# Mutating a minibinder against a Lactobacillaceae DNA topoisomerase

Our target was a DNA topoisomerase from Lactobacillaceae, or possibly one domain of it.

Target sequence: MQAKHVQKGSQAGLIKGIQNQAKKRASPQLFSLSSLQSAMNKRYHASASQTLAAIQSLYEDKLLSYPRTDCAYITDEEFDYLGANLPKYLGLVSKPVALTNIAPNKRYVNGKKVEEHYAIIMTKVVPTKEKLASLPKLQQQVYDLVLRVFSTQH

Starting binder: MNMLDMAFYLIEKDEPAGAEILVYILKYAPASPAVRRRIKDALAEIERKARESDNPEFKRRVRELRRVVEANQ

A model of the two together, with the target as the first chain:
Amino acid sequence: MQAKHVQKGSQAGLIKGIQNQAKKRASPQLFSLSSLQSAMNKRYHASASQTLAAIQSLYEDKLLSYPRTDCAYITDEEFDYLGANLPKYLGLVSKPVALTNIAPNKRYVNGKKVEEHYAIIMTKVVPTKEKLASLPKLQQQVYDLVLRVFSTQH
Amino acid sequence: MNMLDMAFYLIEKDEPAGAEILVYILKYAPASPAVRRRIKDALAEIERKARESDNPEFKRRVRELRRVVEANQ
């Protein structure tokens, strides 16, 4: 079995409301600490400790939200500010992978699952391209990956 | 389209970012004829909201959206 596939036929038809998705693929979730560490290791071979240090530095610069979270959801408050700032975040992306679909999605919103801290996302403080370019490379890579999590809606 | 949905959501709130995203779609995204038609069809209502809005930045961004729509026919 490849990862999630759109099934055709009677079983796919029966579950269409459940798996009405290309290939039944789960959309990527927002990052918790562990999932961001995993993504950074897979894409850039960064260690968990290197990634945490980079996230911590970005948090101290007020560019990312609190790093020590196991939550992959946000509330309506974060959803709204991410949307309102979206043109500014888009200005930081020199060539979006999809070009057509970098945006927050309501599927990420579940305030009932947010206890102390929501997912690791960009804050209302949007850096200039110059500020981003001045950061150590790993910090730039973390920020870019967090921003691009919203592009996976294709 | 997730970005288009976000744009219309923000426009309902008189948020200038909504119109800015529509401009971005028209200029930089490979917007399909259907997406371009949806934006063009919505423009009159968006402009009506802008005339009624107290938000001067929203009004300005909607005027820019009109100019971009006209440039794309």

Every structure here was modelled, and every gain, loss or tie in binding was computed rather than measured.

## I21M

Let's begin in the binder's second helix, with I21M. The original isoleucine rested against the target's L86 and P87.

Predicted affinity fell sharply, and the starting design remained the incumbent, our best so far. The variant could not be placed on the target with confidence, so we had no new contacts to inspect. Methionine is hydrophobic too, but longer and more flexible, so this spot probably depended on isoleucine's compact, branched shape.

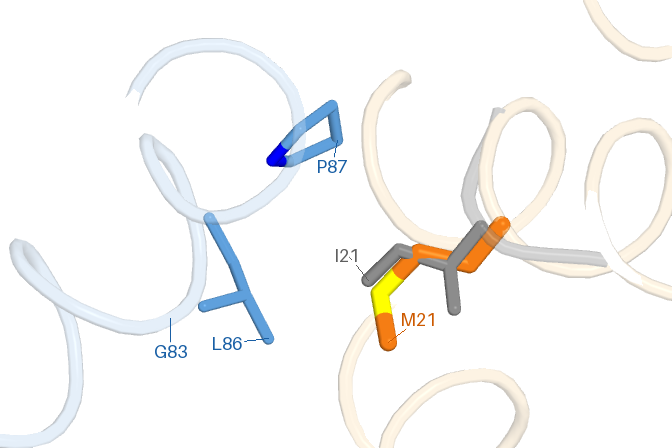
The binder's I21M near the target's G83, L86 and P87, with the old side chain in gray, the new one in orange and target residues in blue. Each close-up shows one of several predicted models, with close polar atoms joined by dashes; the text follows the consensus of the predictions, so the two can differ.

## Y24V

One turn along the same helix came Y24V, replacing a tyrosine that lay against the target's L90.

The prediction was essentially unchanged, and the incumbent stayed. Valine lost the contact with L90 and only grazed the target's V97. Since so much side chain could go at no clear cost, the tyrosine had probably been contributing little.

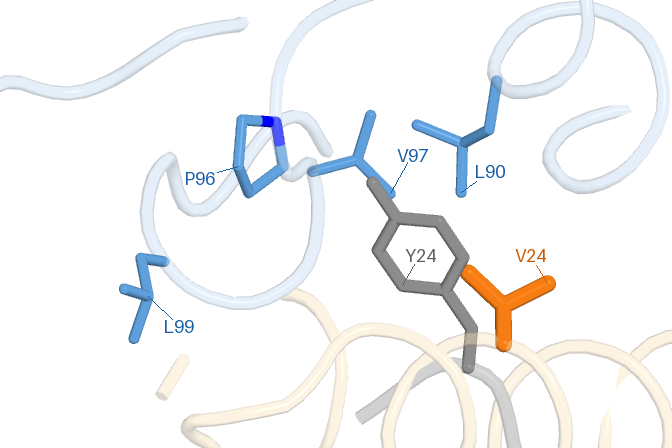
The binder's Y24V, with the target's L90, P96, V97 and L99.

## M1T+Y24F

M1T+Y24F changed the binder's first residue, which brushed the target's N101, together with that same tyrosine on L90.

This variant came out ahead in the prediction and became the incumbent, so both mutations were carried forward. T1 lightly touched the target's T100 and N101, while F24 packed against L90 and L99. Elsewhere, the binder's Y9 picked up the target's K106, and its P30 reached V97. A ring without a hydroxyl might suit a pair of leucines, but the mutations arrived together, and we could not credit either alone.

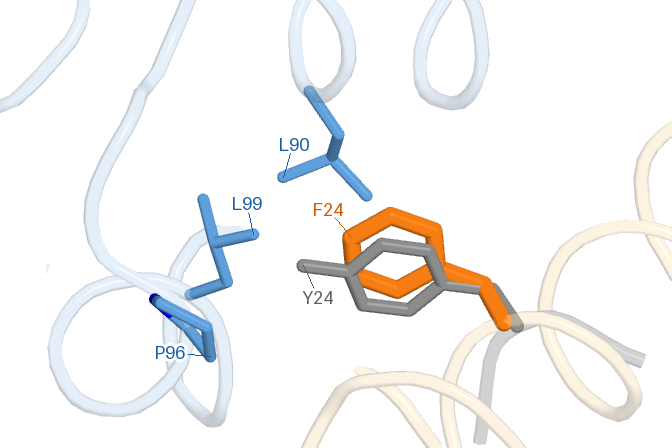
The binder's Y24F, with the target's L90, P96 and L99.

## A17L

With A17L we moved to a small residue in the second helix, one that nestled against the target's A84 and P87.

Here the variant finished far behind in the prediction and was set aside. No reliable binding arrangement emerged. Alanine lets two helices approach closely, and leucine's extra bulk most likely had nowhere to go.

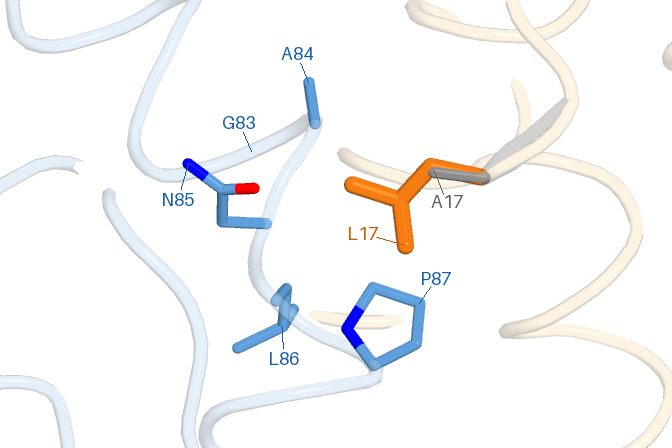
The binder's A17L laid onto the earlier design's pose, with the target's G83, A84, N85, L86 and P87.

## Y9W

Now to the binder's first helix and Y9W. This tyrosine packed against the target's F79 and K106 and made a hydrogen bond to D80.

Predicted affinity was much lower, so we kept tyrosine. Tryptophan still lay against F79 and touched D80, but the hydrogen bond and the K106 contact were gone. Notice that the binder's K13 also lost its salt bridge to D80. The larger ring, with no hydroxyl to offer, seems to have upset both polar links to that aspartate.

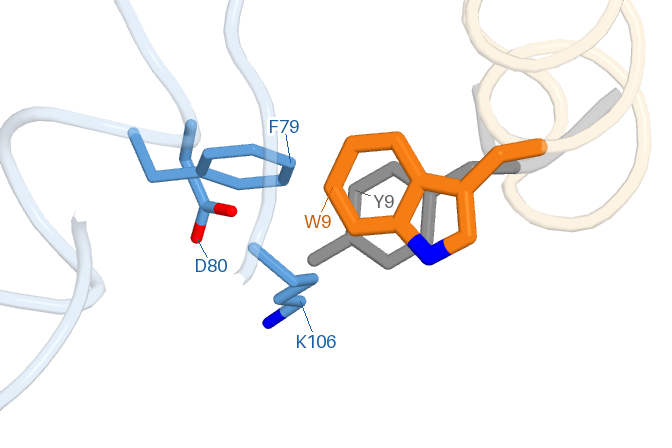
The binder's Y9W, with the target's F79, D80 and K106.

## L10M

Next door, L10M replaced a leucine that sat over the target's G83.

Predicted affinity rose, and this variant took over as the incumbent. Methionine covered both G83 and A84 of the target, and the binder's Y9 now packed against D80 as well as hydrogen-bonding to it. Glycine and alanine leave a shallow surface on a helix, and a flexible, unbranched side chain could plausibly lie along it better than a forked one.

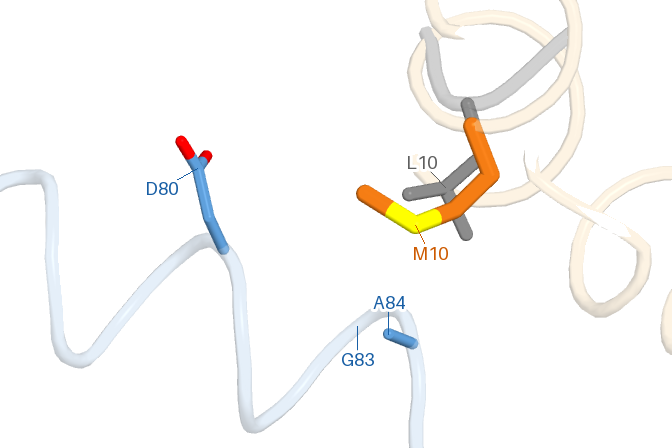
The binder's L10M, with the target's D80, G83 and A84.

## E15I

E15I lay in the loop between the binder's first two helices, where the glutamate made only glancing contact with the target's A84.

The variant came out well behind in the prediction, and the incumbent stood. Yet isoleucine did pack against A84, so the contacts did not explain the result. Perhaps the loop was poorly suited to a branched, hydrophobic residue, or perhaps the charge mattered. Either way, an added contact was no guarantee of a better design.

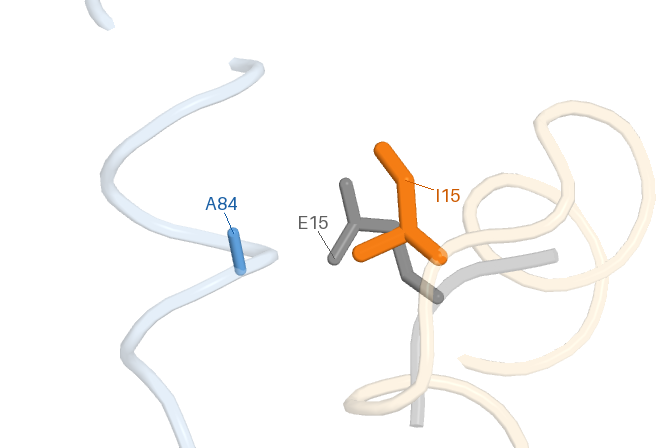
The binder's E15I beside the target's A84.

## K13Q

K13Q took us back to the first helix, to the lysine that leaned on the target's D80 and formed a salt bridge with it.

Predicted affinity fell, and lysine was retained. Glutamine found no lasting contact with the target, and the binder's Y9 slipped away from K106. The simplest reading was that a shorter, neutral amide could not replace a positive charge reaching out to the aspartate.

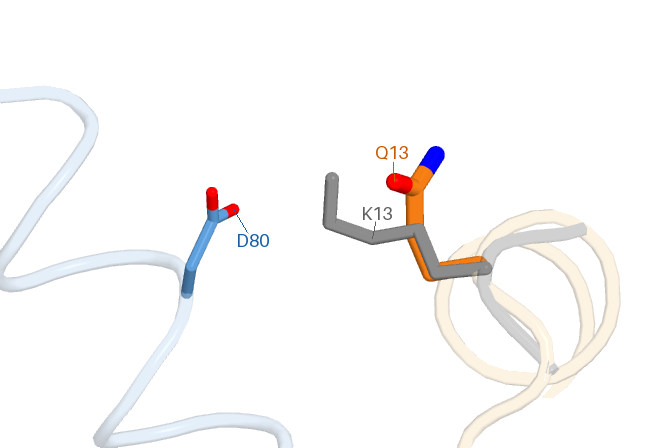
The binder's K13Q beside the target's D80.

## M6P+I21L

M6P+I21L involved both helices. The binder's M6 had packed against the target's F79, G83 and P104, and its I21 against L86 and P87.

In the prediction, this pair trailed the incumbent by a wide margin and was dropped. The model found no convincing way to dock it. Proline lacks the backbone NH that a helix uses for hydrogen bonding, and it could hardly fill methionine's space. Leucine branches at a different point from isoleucine. Either change, or both, could have been responsible.

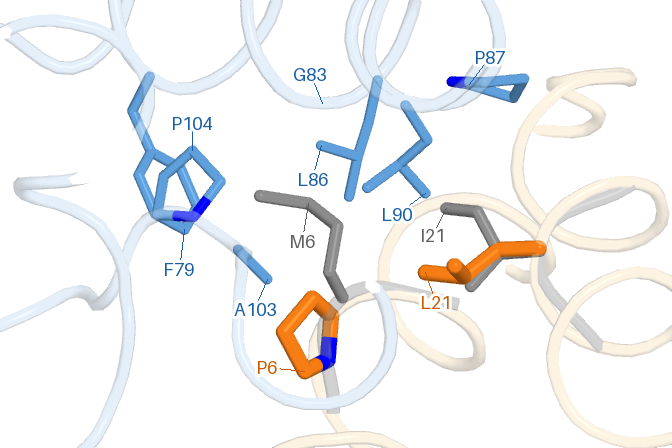
The binder's M6P+I21L laid onto the earlier design's pose, with the target's F79, G83, L86, P87, L90, A103 and P104.

## M10Q+A17V

In M10Q+A17V, both binder positions faced the same target helix: methionine on G83 and A84, alanine on A84 and P87.

Predicted affinity dropped steeply, leaving the incumbent in place. Q10 only skimmed the target's D80, G83 and A84, while V17 kept alanine's partners. Valine may have held the helices apart, or glutamine's polar tip may have suited the shallow patch poorly. This variant could not separate those explanations.

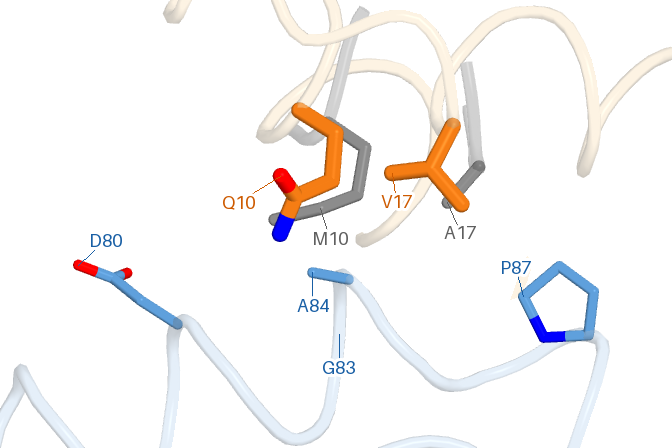
The binder's M10Q+A17V, with the target's D80, G83, A84 and P87.

## F24Y

F24Y restored the hydroxyl at binder position 24, where phenylalanine was by then packing against the target's L90.

The two designs were about level in the prediction, and the incumbent kept its phenylalanine. Tyrosine also lay against L90, and the binder's Y9 lost its K106 contact at no evident cost. That should make us wary of attributing the earlier gain from M1T+Y24F to removing the hydroxyl. Position 24 looked tolerant.

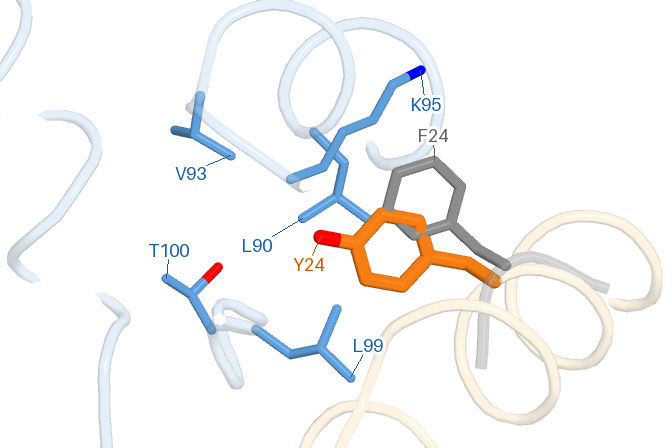
The binder's F24Y, with the target's L90, V93, K95, L99 and T100.

## Y28W

Farther along the second helix, Y28W replaced a tyrosine resting on the target's P96.

Predicted affinity hardly moved, and the mutation was not adopted. Tryptophan held no steady contact with the target, while the binder's N2 gained a backbone hydrogen bond with the target's N101. The P96 contact may have been worth little, or the new bond may have offset its loss.

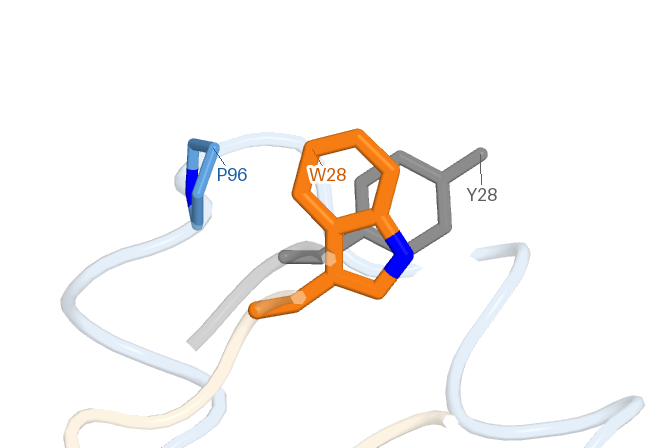
The binder's Y28W near the target's P96.

## Y9H+K13P

Y9H+K13P changed both binder residues that held the target's D80. Y9 supplied the hydrogen bond and also packed against F79 and K106, while K13 supplied the salt bridge.

The variant fell far behind in the prediction, and we stayed with the incumbent. Its position on the target was uncertain. Histidine has a shorter reach than tyrosine, and proline removed the charge and may have distorted the helix. Probably neither link to D80 survived, though we could not apportion the damage.

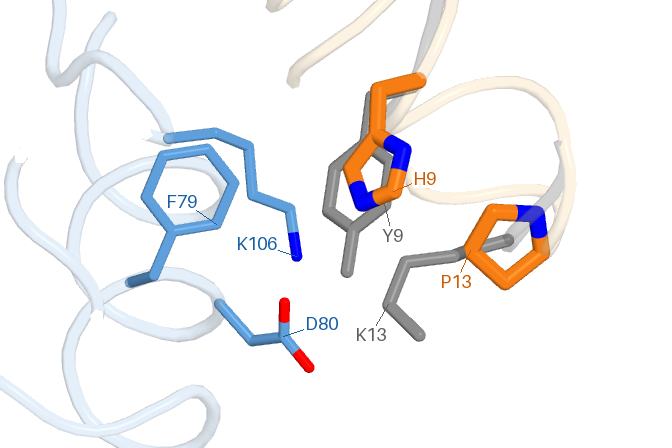
The binder's Y9H+K13P laid onto the earlier design's pose, with the target's F79, D80 and K106.

## Y9E+K13R

Y9E+K13R addressed the same two binder residues, the tyrosine against the target's F79, D80 and K106 and the lysine paired with D80.

Again, predicted affinity was far lower, and neither mutation was kept. There was no trustworthy model of the complex. Arginine preserved the positive charge, but glutamate removed the ring from F79 and would have put a negative charge near D80. That made glutamate the likelier culprit, although arginine was never tested alone.

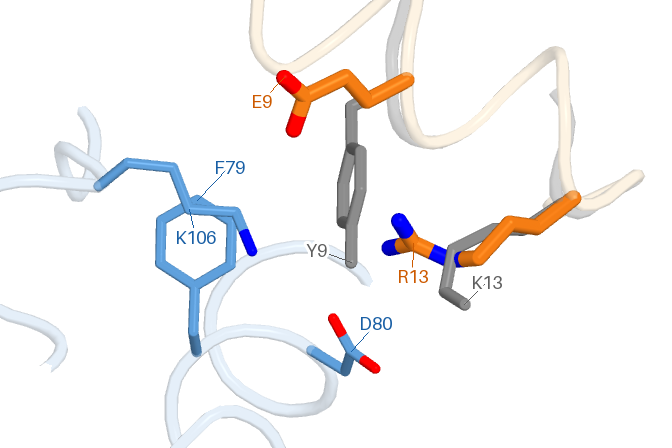
The binder's Y9E+K13R laid onto the earlier design's pose, with the target's F79, D80 and K106.

## M10Q+K13G

M10Q+K13G replaced the binder's methionine over the target's G83 and A84, along with the lysine that bridged to D80.

The prediction put this variant far behind, so the incumbent held. Glutamine did pack against G83 and A84 this time, but glycine had no stable contact with the target. The binder's M3 also lost the target's I102, and its Y9 lost K106. Removing the salt bridge probably hurt, as K13Q had suggested, and glycine may have loosened the helix. Glutamine's share remained unknown.

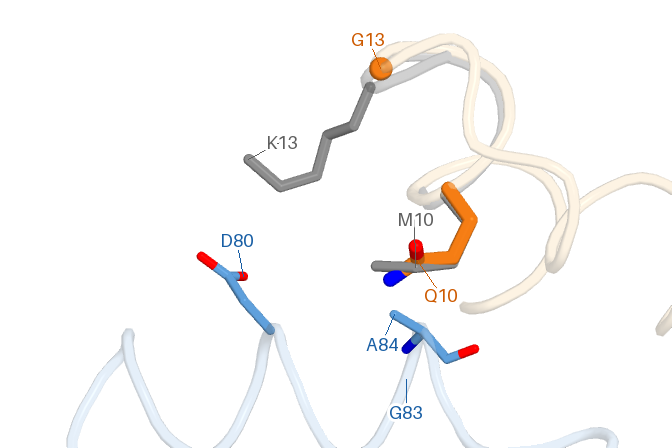
The binder's M10Q+K13G, with the target's D80, G83 and A84.

## A17L

A17L then came up again, now in a binder carrying M10, with the alanine still against the target's A84 and P87.

Predicted affinity plunged, and alanine stayed. As before, the variant had no dependable placement on the target. Seeing this in two backgrounds strengthened the inference that position 17 had little room to spare.

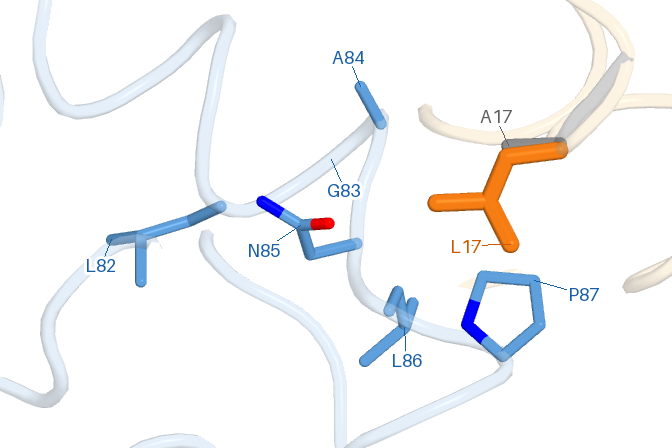
The binder's A17L laid onto the earlier design's pose, with the target's L82, G83, A84, N85, L86 and P87.

## M1T+L10M+Y24F and what the target wanted

The best design overall carried M1T+L10M+Y24F. Its predicted affinity was far higher than that of the starting binder, and its interface was modelled with confidence.

Final binder: TNMLDMAFYMIEKDEPAGAEILVFILKYAPASPAVRRRIKDALAEIERKARESDNPEFKRRVRELRRVVEANQ

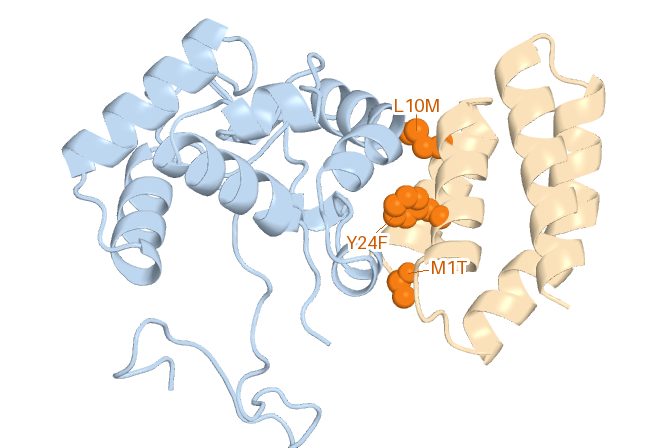
The whole final complex, with the target in pale blue, the binder in pale orange and the side chains that differ from the start as orange spheres.

So what should we take away? The predictions favored a close fit along the target's helical stretch from F79 to L90. At one end, the target's D80 was best served by a hydrogen bond from the binder's Y9, whose ring also covered F79, and by a salt bridge from K13. In the middle, the preferred binder residues were a flexible methionine at 10 over the target's G83 and A84, a small alanine at 17 against A84 and P87, and isoleucine at 21 against L86 and P87.

The binder's M6 spanned the target's F79, G83 and P104, though it was never changed alone. The binder's N2, M3 and E20 contacted the target's N105, L90 and P87 respectively, among other neighbors, but went untested. Binder positions 24 and 28 were more forgiving, with tyrosine or phenylalanine serving at 24 and tyrosine or tryptophan at 28.

As for what to avoid in the binder, the predictions went against extra bulk at 17, methionine at 21, tryptophan at 9, isoleucine at loop position 15 and loss of the charge at 13. Variants with proline or glycine in the first helix also fared badly, though always alongside another mutation. Above all, the predictions favored keeping both links to the target's D80 and matching each hydrophobic side chain to the space available.